The target is an NlpC/P60 domain-containing protein from Pseudomonadota.

Target sequence: MNTLTLRHWGWLLLVAVAVQLVGCGGGHRSAGGDAITTVVQTAQQQVGIPYRWGGESPQGFDCSGLVRYAYRSVGVDVPHSTEGLLDRVDRVPLSQIRPGDILFFKVAPPKISHVGLYVGDDRFIHAPSSGKTVSYGSLKNPYWNSHVVAAGRVF

Starting minibinder sequence: MELSDEEFEEFLELLENEDEDRAVDLFMKYLGKLPGHGERLKEHEVARAVFLEFFKENSEEDILDYLKYVQEIDEDEAEEIYNSYAELVKELQ

The predicted pose of the binder on its target:
């Protein structure tokens, strides 16, 4: 048995034990909660980025592109379209929304044509329209309140 | 603010490259920036068709609310924009 073999296996054992203790301990955070925090924080970091039709990067976003970008931060791929997002999510009642949920709005007839990422306290983050930037919207705003038609949960 | 002439021609190119459903959505996302381009909009067959479809499908209240709340244009300016479009619709009918 040589020193390289002992050192190599020693590191592997320490990593395996640390992973098991992290996963088993009662003081460890939930993986789902940390992922949603990352999604929300990623979207918040884009505040001020210009709207861009068809955009899905920090060089410019449209509404579904921003949501896709935020979920990519945790390795989850979602469609770059409002219709695709609606098909991808598990529907939740608007009374039970939580941070990370996707809000669906009817801003052009006859279909759902806008999305935002809910961040709590009746607020969402979105890329609203040309000439605007990624910003906060409010469900206390009469327009957004009357035009939100669905909510969905990715995980 | 209104699009420059160059920006408006780029908008028309985007509009031409979208299918019908997405063309209406694209038009909506630019609604508050199109004033000042009414004559060019009338001359452009695709943009004219999308414009008339948009006004057929949306009420005055819906259009004003979109300008005010989504595009965050103050109420007086939103009414001015709407009125310019309403006059354009009358000219095309």
């Amino acid at each position: 048995m040589n020193t390289l073999t002992l050192r190599h296996w020693g590191w592997l054992l320490l990593v395996a034990v640390a992973v098991q203790l992290v996963g088993c301990g009662g003081g460890h955070r939930s993986a789902g909660g940390d992922a949603i925090t990352t999604v929300v924080q990623t979207a918040q970091q884009q505040v001020g980025i210009p709207y861009r039709w068809g955009g899905e990067s920090p060089q410019g976003f449209d509404c579904s592109g921003l949501v896709r970008y935020a979920y990519r931060s945790v390795g989850v791929d979602v469609p770059h379209s409002t219709e695709g997002l609606l098909d991808r999510v598990d529907r939740v009642p608007l009374s039970q929304i939580r941070p990370g949920d996707i809000l669906f709005f009817k801003v052009a007839p006859p279909k759902i044509s806008h999305v935002g990422l809910y961040v709590g306290d009746d607020r969402f983050i979105h890329a609203p329209s040309s000439g605007k930037t990624v910003s906060y919207g409010s469900l206390k705003n009469p327009y957004w309140n009357s035009h939100v038609v669905a909510a969905g949960r990715v995980f | 603010m209104e699009l420059s002439d160059e920006e408006f021609e780029e908008f028309l190119e985007l509009l031409e490259n979208e299918d019908e459903d997405r063309a209406v959505d694209l038009f909506m996302k630019y609604l508050g920036k199109l004033p000042g381009h009414g004559e060019r909009l009338k001359e452009h067959e695709v943009a004219r068709a999308v414009f008339l479809e948009f006004f057929k499908e949306n009420s005055e209240e819906d259009i004003l609310d979109y300008l005010k709340y989504v595009q965050e244009i103050d109420e007086d300016e939103a009414e001015e924009i709407y009125n310019s479009y309403a006059e354009l619709v009358k000219e095309l009918q």

All structures and binding effects described here come from computational prediction, not from laboratory measurement.

## Variant 1: P35V

With P35V, the predicted hold of the binder on the target is essentially unchanged. The position lies in a binder loop, where neither proline nor valine makes a steady contact with the target, so there is probably little to gain or lose. The starting design remains the template, the best design so far, on which each new variant is built.

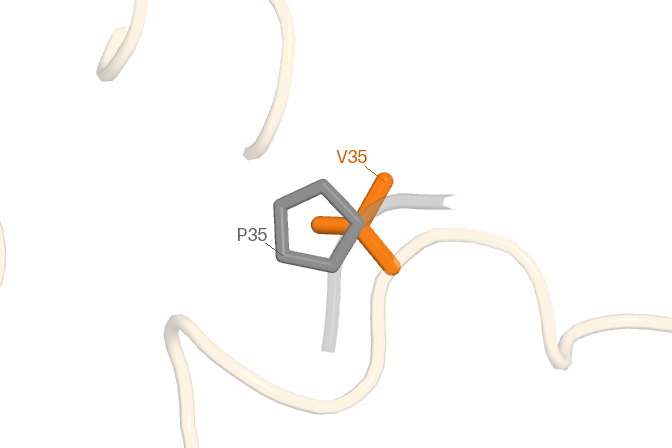
P35V, with no target residue near enough to draw; close-ups show the old side chain in gray, the new one in orange and target residues in blue. These views use one predicted model apiece and draw its polar contacts as dashes; the text goes by what most predictions agree on, which may be fewer bonds.

## Variant 2: Y66E

The likely effect of Y66E is that binding gets much weaker. In the template, Y66 of binder helix 5 rests against the target's V107, whereas the variant cannot be placed on the target with confidence. A charged carboxylate is presumably a poor replacement for an aromatic ring beside a nonpolar valine. Y66 stays.

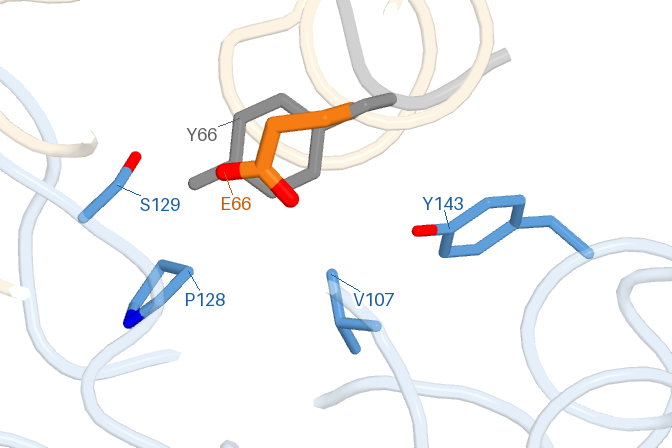
Y66E, shown with target residues V107, P128, S129 and Y143.

## Variant 3: V70Y

Swapped into the template, V70Y does not appreciably alter predicted binding. V70, in helix 5, lies against the target's Y143 and W144. Tyrosine keeps both contacts, reaches V107, H114 and P128, and forms hydrogen bonds to H114 and the backbone of P128. The site evidently has room for a larger residue, but the contacts do not explain why the added interactions bring no benefit. The template keeps V70.

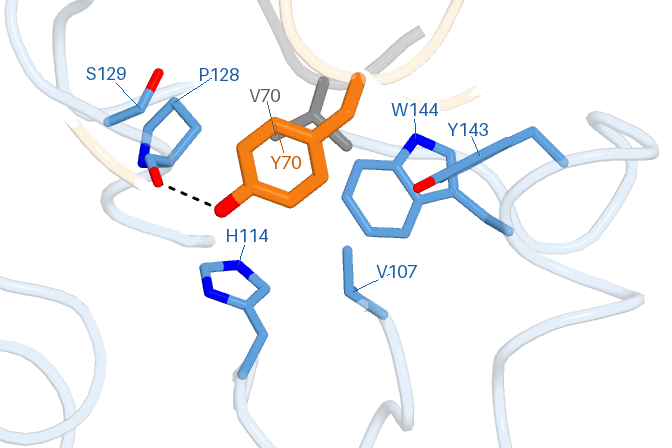
V70Y, shown with target residues V107, H114, P128, S129, Y143 and W144.

## Variant 4: E72K

If E72K is tested, it should come out far behind the template. E72, in the binder loop after helix 5, forms a salt bridge with the target's K132. With lysine in its place, the model finds no reliable binding arrangement. Reversing the charge removes the bridge and would bring like charges together, which plausibly accounts for the loss. E72 is retained.

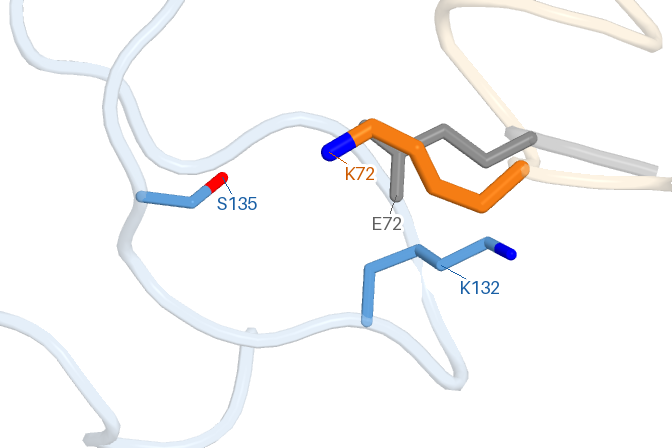
E72K, shown with target residues K132 and S135.

## Variant 5: L26P

With L26P, the binder's predicted hold on the target loosens sharply. L26 sits in helix 2 against the target's W53, and the proline variant has no dependable position on the target. Proline lacks leucine's nonpolar reach and cannot donate the backbone hydrogen bond that a helix needs, so it may disturb both the contact and the helix carrying it. The substitution is dropped.

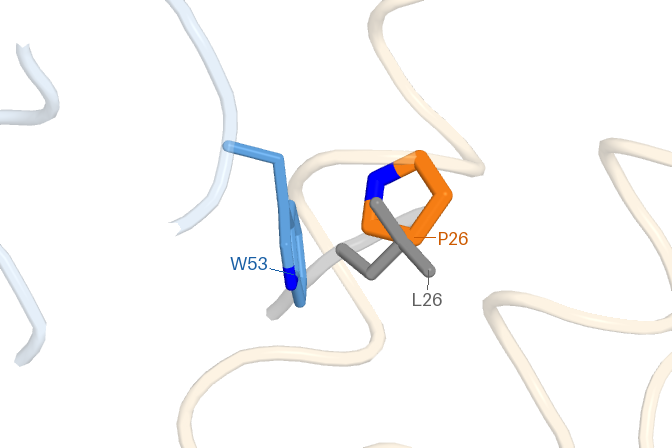
L26P, shown with target residue W53.

## Variant 6: Y69N

The likely effect of Y69N is that binding gets stronger. Both the old tyrosine and the new asparagine, in helix 5, contact the target's Y143. The gains appear elsewhere in the binder: D21 forms a hydrogen bond involving backbone with the target's K111, D25 forms a salt bridge with the same lysine, and K29 donates a hydrogen bond to the backbone of the target's P128.

One reading is that the smaller side chain lets the binder settle slightly differently, bringing distant polar groups into range. This variant becomes the template.

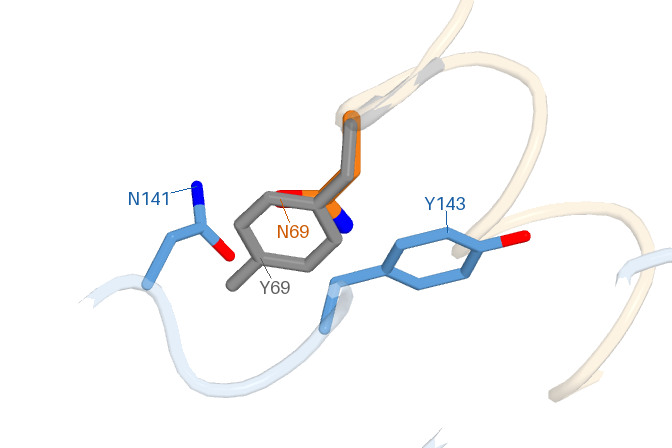
Y69N, shown with target residues N141 and Y143.

## Variant 7: Q71E

Introduced into the template, Q71E makes no real difference to modelled binding. Q71, in helix 5, only grazes the target's S129, S130 and K132, and glutamate stays in marginal contact with S129 and K132. The new negative charge forms no salt bridge with that lysine, which may be why it adds nothing. The binder's M28 picks up a contact with the target's V107, but Q71E is not carried forward.

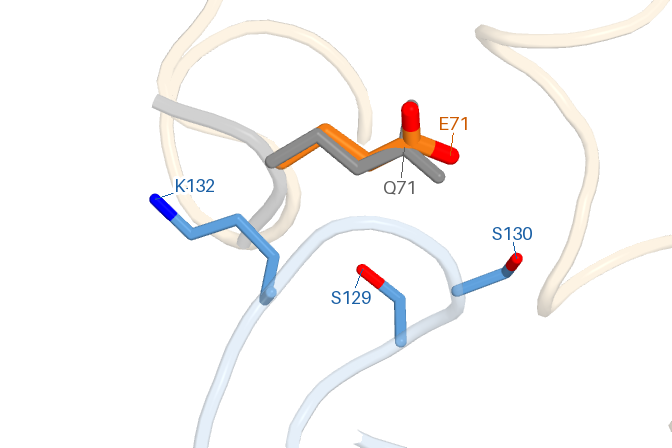
Q71E, shown with target residues S129, S130 and K132.

## Variant 8: D65L

If D65L is tested, it should fall behind the template. Aspartate and leucine both touch the target's Y143 from helix 5, but the polar links that arrived with Y69N disappear: the D21 hydrogen bond and D25 salt bridge to the target's K111, and the K29 hydrogen bond to the P128 backbone. A new salt bridge from D21 to K111 apparently does not compensate. Leucine may seem a natural partner for an aromatic ring, yet here it appears to shift the binder's seating. D65 stays.

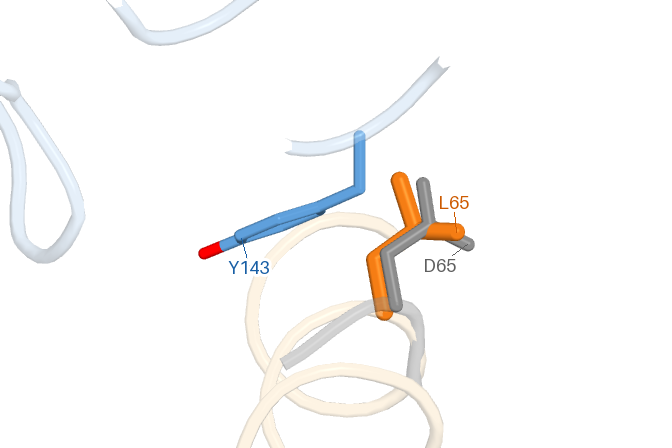
D65L, shown with target residue Y143.

## Variant 9: Y30M

With Y30M, the predicted grip on the target slackens greatly. Y30, in helix 2, lies against the target's S130, which methionine hardly reaches. A broad, rigid ring probably covers this stretch of target loop better than a narrow, flexible chain, although so slight a contact change only partly explains so large a loss. The template keeps Y30.

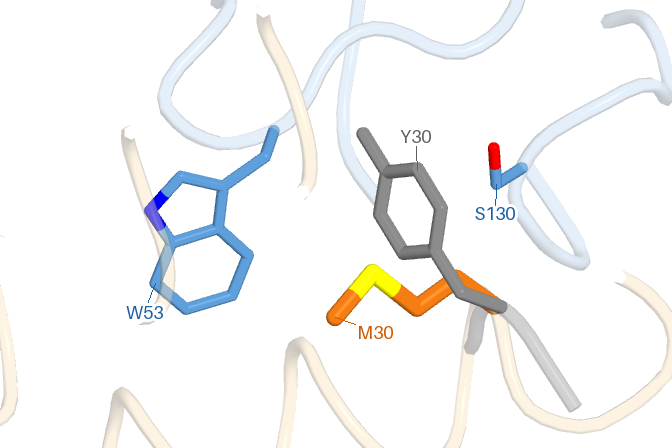
Y30M, shown with target residues W53 and S130.

## Variant 10: L26F

The likely effect of L26F is much weaker binding. Leucine's contact with the target's W53 gives way to a complex that cannot be modelled with confidence. Phenylalanine is nonpolar and compatible with a helix, so this result and that of proline suggest that the position needs the right shape as well. The ring may be too bulky for the space beside the tryptophan. L26 is retained.

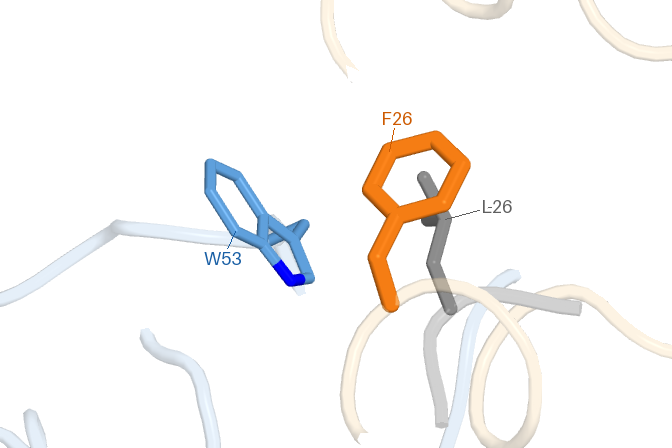
L26F, shown with target residue W53.

## Variant 11: K33R

Swapped into the template, K33R boosts predicted binding to the target. In the template, K33 of helix 2 contacts the target's G131. Arginine keeps that contact, lies against S130 too, and forms a hydrogen bond to the serine. Its guanidinium group preserves the positive charge while offering more reach and more hydrogen-bond donors, which probably suits this small-residue loop. The variant becomes the template, now carrying Y69N and K33R.

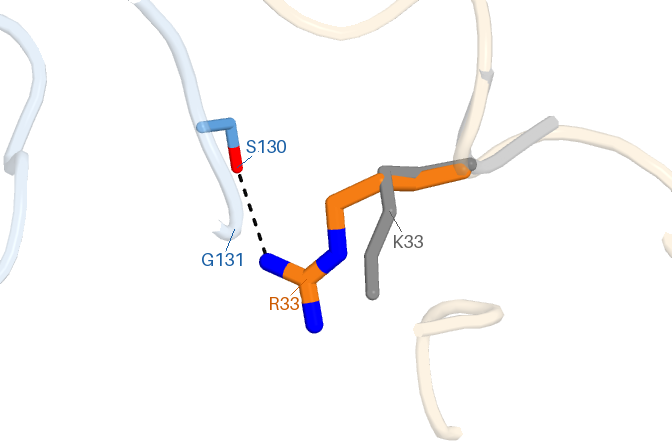
K33R, shown with target residues S130 and G131.

## Variant 12: Q71E with R33 in place

If Q71E is tested on the updated template, it should come out about level with it. Q71 now rests against the target's S129, while glutamate only brushes S129 and K132. As before, the binder's M28 gains a contact with the target's V107. The matching results in both backgrounds suggest that amide and acid serve about equally here. Q71 stays.

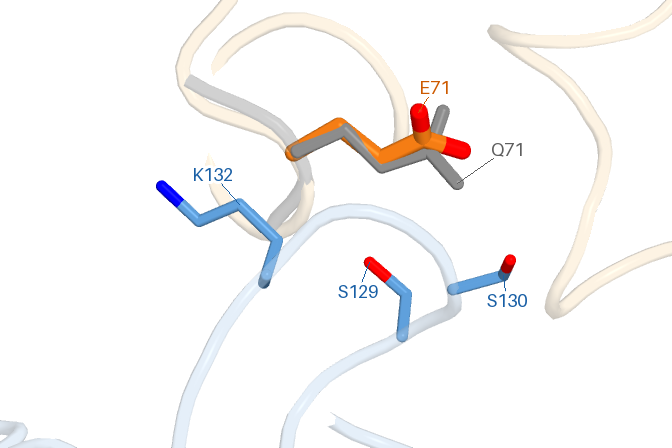
Q71E in the R33 background, shown with target residues S129, S130 and K132.

## Variant 13: L26A

With L26A, the modelled hold on the target loosens. Alanine still touches the target's W53, and the binder's Y30 now contacts that tryptophan as well. Alanine favors a helix and causes no crowding, but it offers less nonpolar surface, a shortfall that Y30 seemingly cannot cover. Together with proline and phenylalanine, it points to a site that fits leucine's size and shape closely. The template keeps L26.

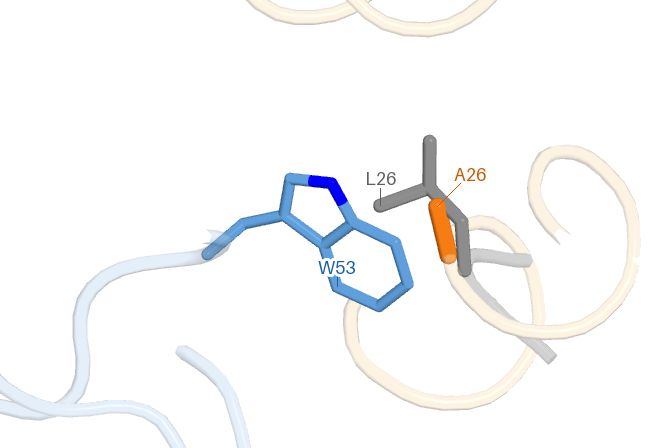
L26A, shown with target residue W53.

## Variant 14: N58T

The likely effect of N58T is that binding gets neither stronger nor weaker. In this binder loop, asparagine and threonine each make only glancing contact with the target's P109. Exchanging one small polar side chain for another at the rim probably changes too little to matter. The template is unchanged.

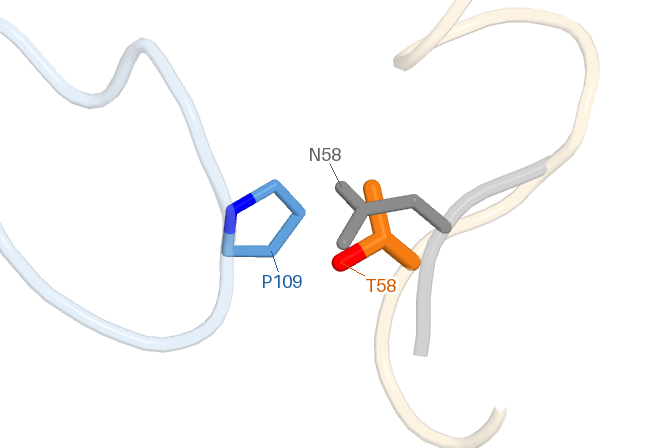
N58T, shown with target residue P109.

## Variant 15: R33Y

Introduced into the template, R33Y severely impairs predicted binding. Tyrosine still lies against the target's S130 and G131, but arginine's hydrogen bond to S130 is gone, as is the positive charge. Covering the loop thus seems insufficient. Taken with the lysine result, this suggests a preference for a flexible, basic side chain, ideally one that can bond to the serine. R33 stays.

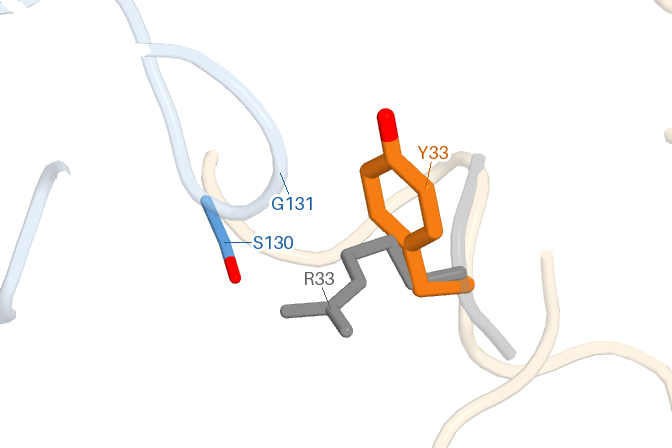
R33Y, shown with target residues S130 and G131.

## Variant 16: M28L

If M28L is tested, it should finish roughly even with the template. Methionine and leucine, in helix 2, both sit against the target's A108. They are similar in size and both nonpolar, so either can probably cover the alanine's small side chain. The template keeps M28.

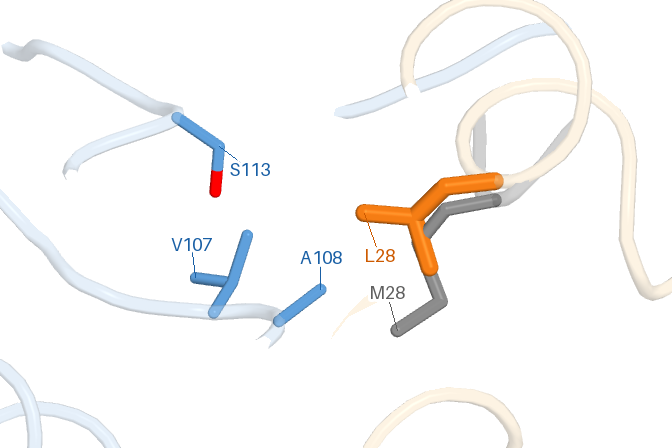
M28L, shown with target residues V107, A108 and S113.

## Variant 17: R22Q

With R22Q, the predicted hold on the target stays about the same. R22, in helix 2, lies against the target's W53, while glutamine only skims W53 and K111. Arginine beside tryptophan can be a favorable pairing, but this one appears dispensable, perhaps because other binder residues already surround the ring. The substitution is not carried forward.

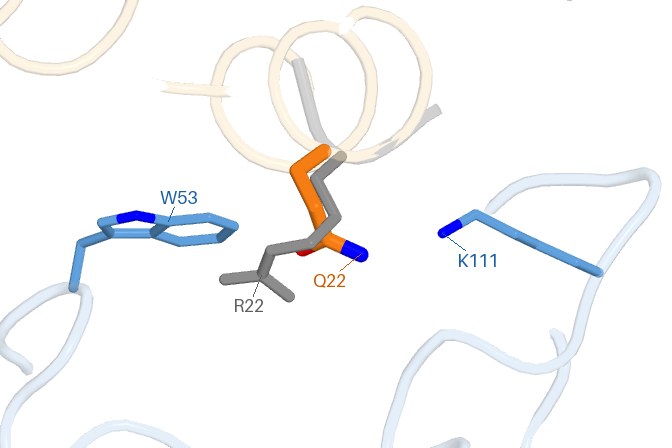
R22Q, shown with target residues W53 and K111.

## The final design

The best design is variant 11, which adds Y69N and K33R to the starting sequence. It is predicted to bind far better than the start, and its interface is modelled with confidence.

Final sequence: MELSDEEFEEFLELLENEDEDRAVDLFMKYLGRLPGHGERLKEHEVARAVFLEFFKENSEEDILDYLKNVQEIDEDEAEEIYNSYAELVKELQ

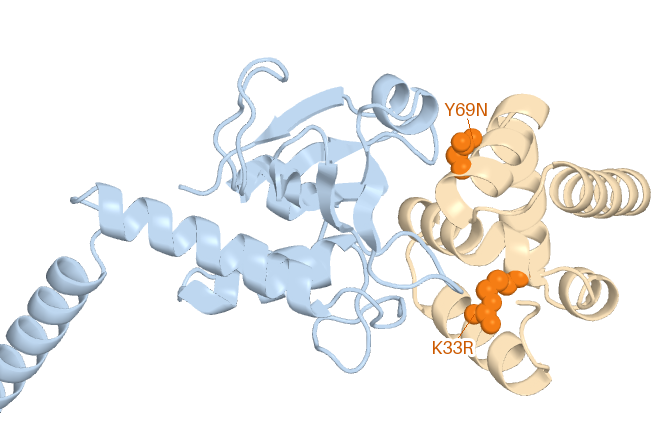
The final complex, with the target in pale blue, the binder in pale orange and side chains that differ from the start as orange spheres.

## What the predictions favor

The target's W53 is a focus of the interface, surrounded by binder residues L14, E18, R22, D25, L26 and K29. The predictions favor leucine at 26: alanine is worse, and phenylalanine and proline are much worse. Close by, the binder's D25 forms a salt bridge with the target's K111, while K29 forms hydrogen bonds with H114 and the backbones of P128 and S130. Neither D25 nor K29 is substituted here, so their importance is inferred from contacts.

Along the target loop from P128 to K132, the predictions favor tyrosine at binder position 30, arginine at 33 to bond with S130, and glutamate at 72 to pair with K132. Methionine at 30, tyrosine at 33 and a positive charge at 72 are best avoided.

Helix 5 covers the target's V107, Y143 and W144. Here the predictions favor tyrosine over glutamate at binder position 66, but the polar D65 and N69 over leucine and tyrosine, so a more hydrophobic neighbor for Y143 is not automatically better.

Binder positions 22, 28, 35, 58, 70 and 71 tolerate the substitutions tried, with no predicted gain. Added contacts alone, as with V70Y, need not help; the favored changes keep the close nonpolar fit while bringing hydrogen-bonding and charged groups within reach of the target's loops.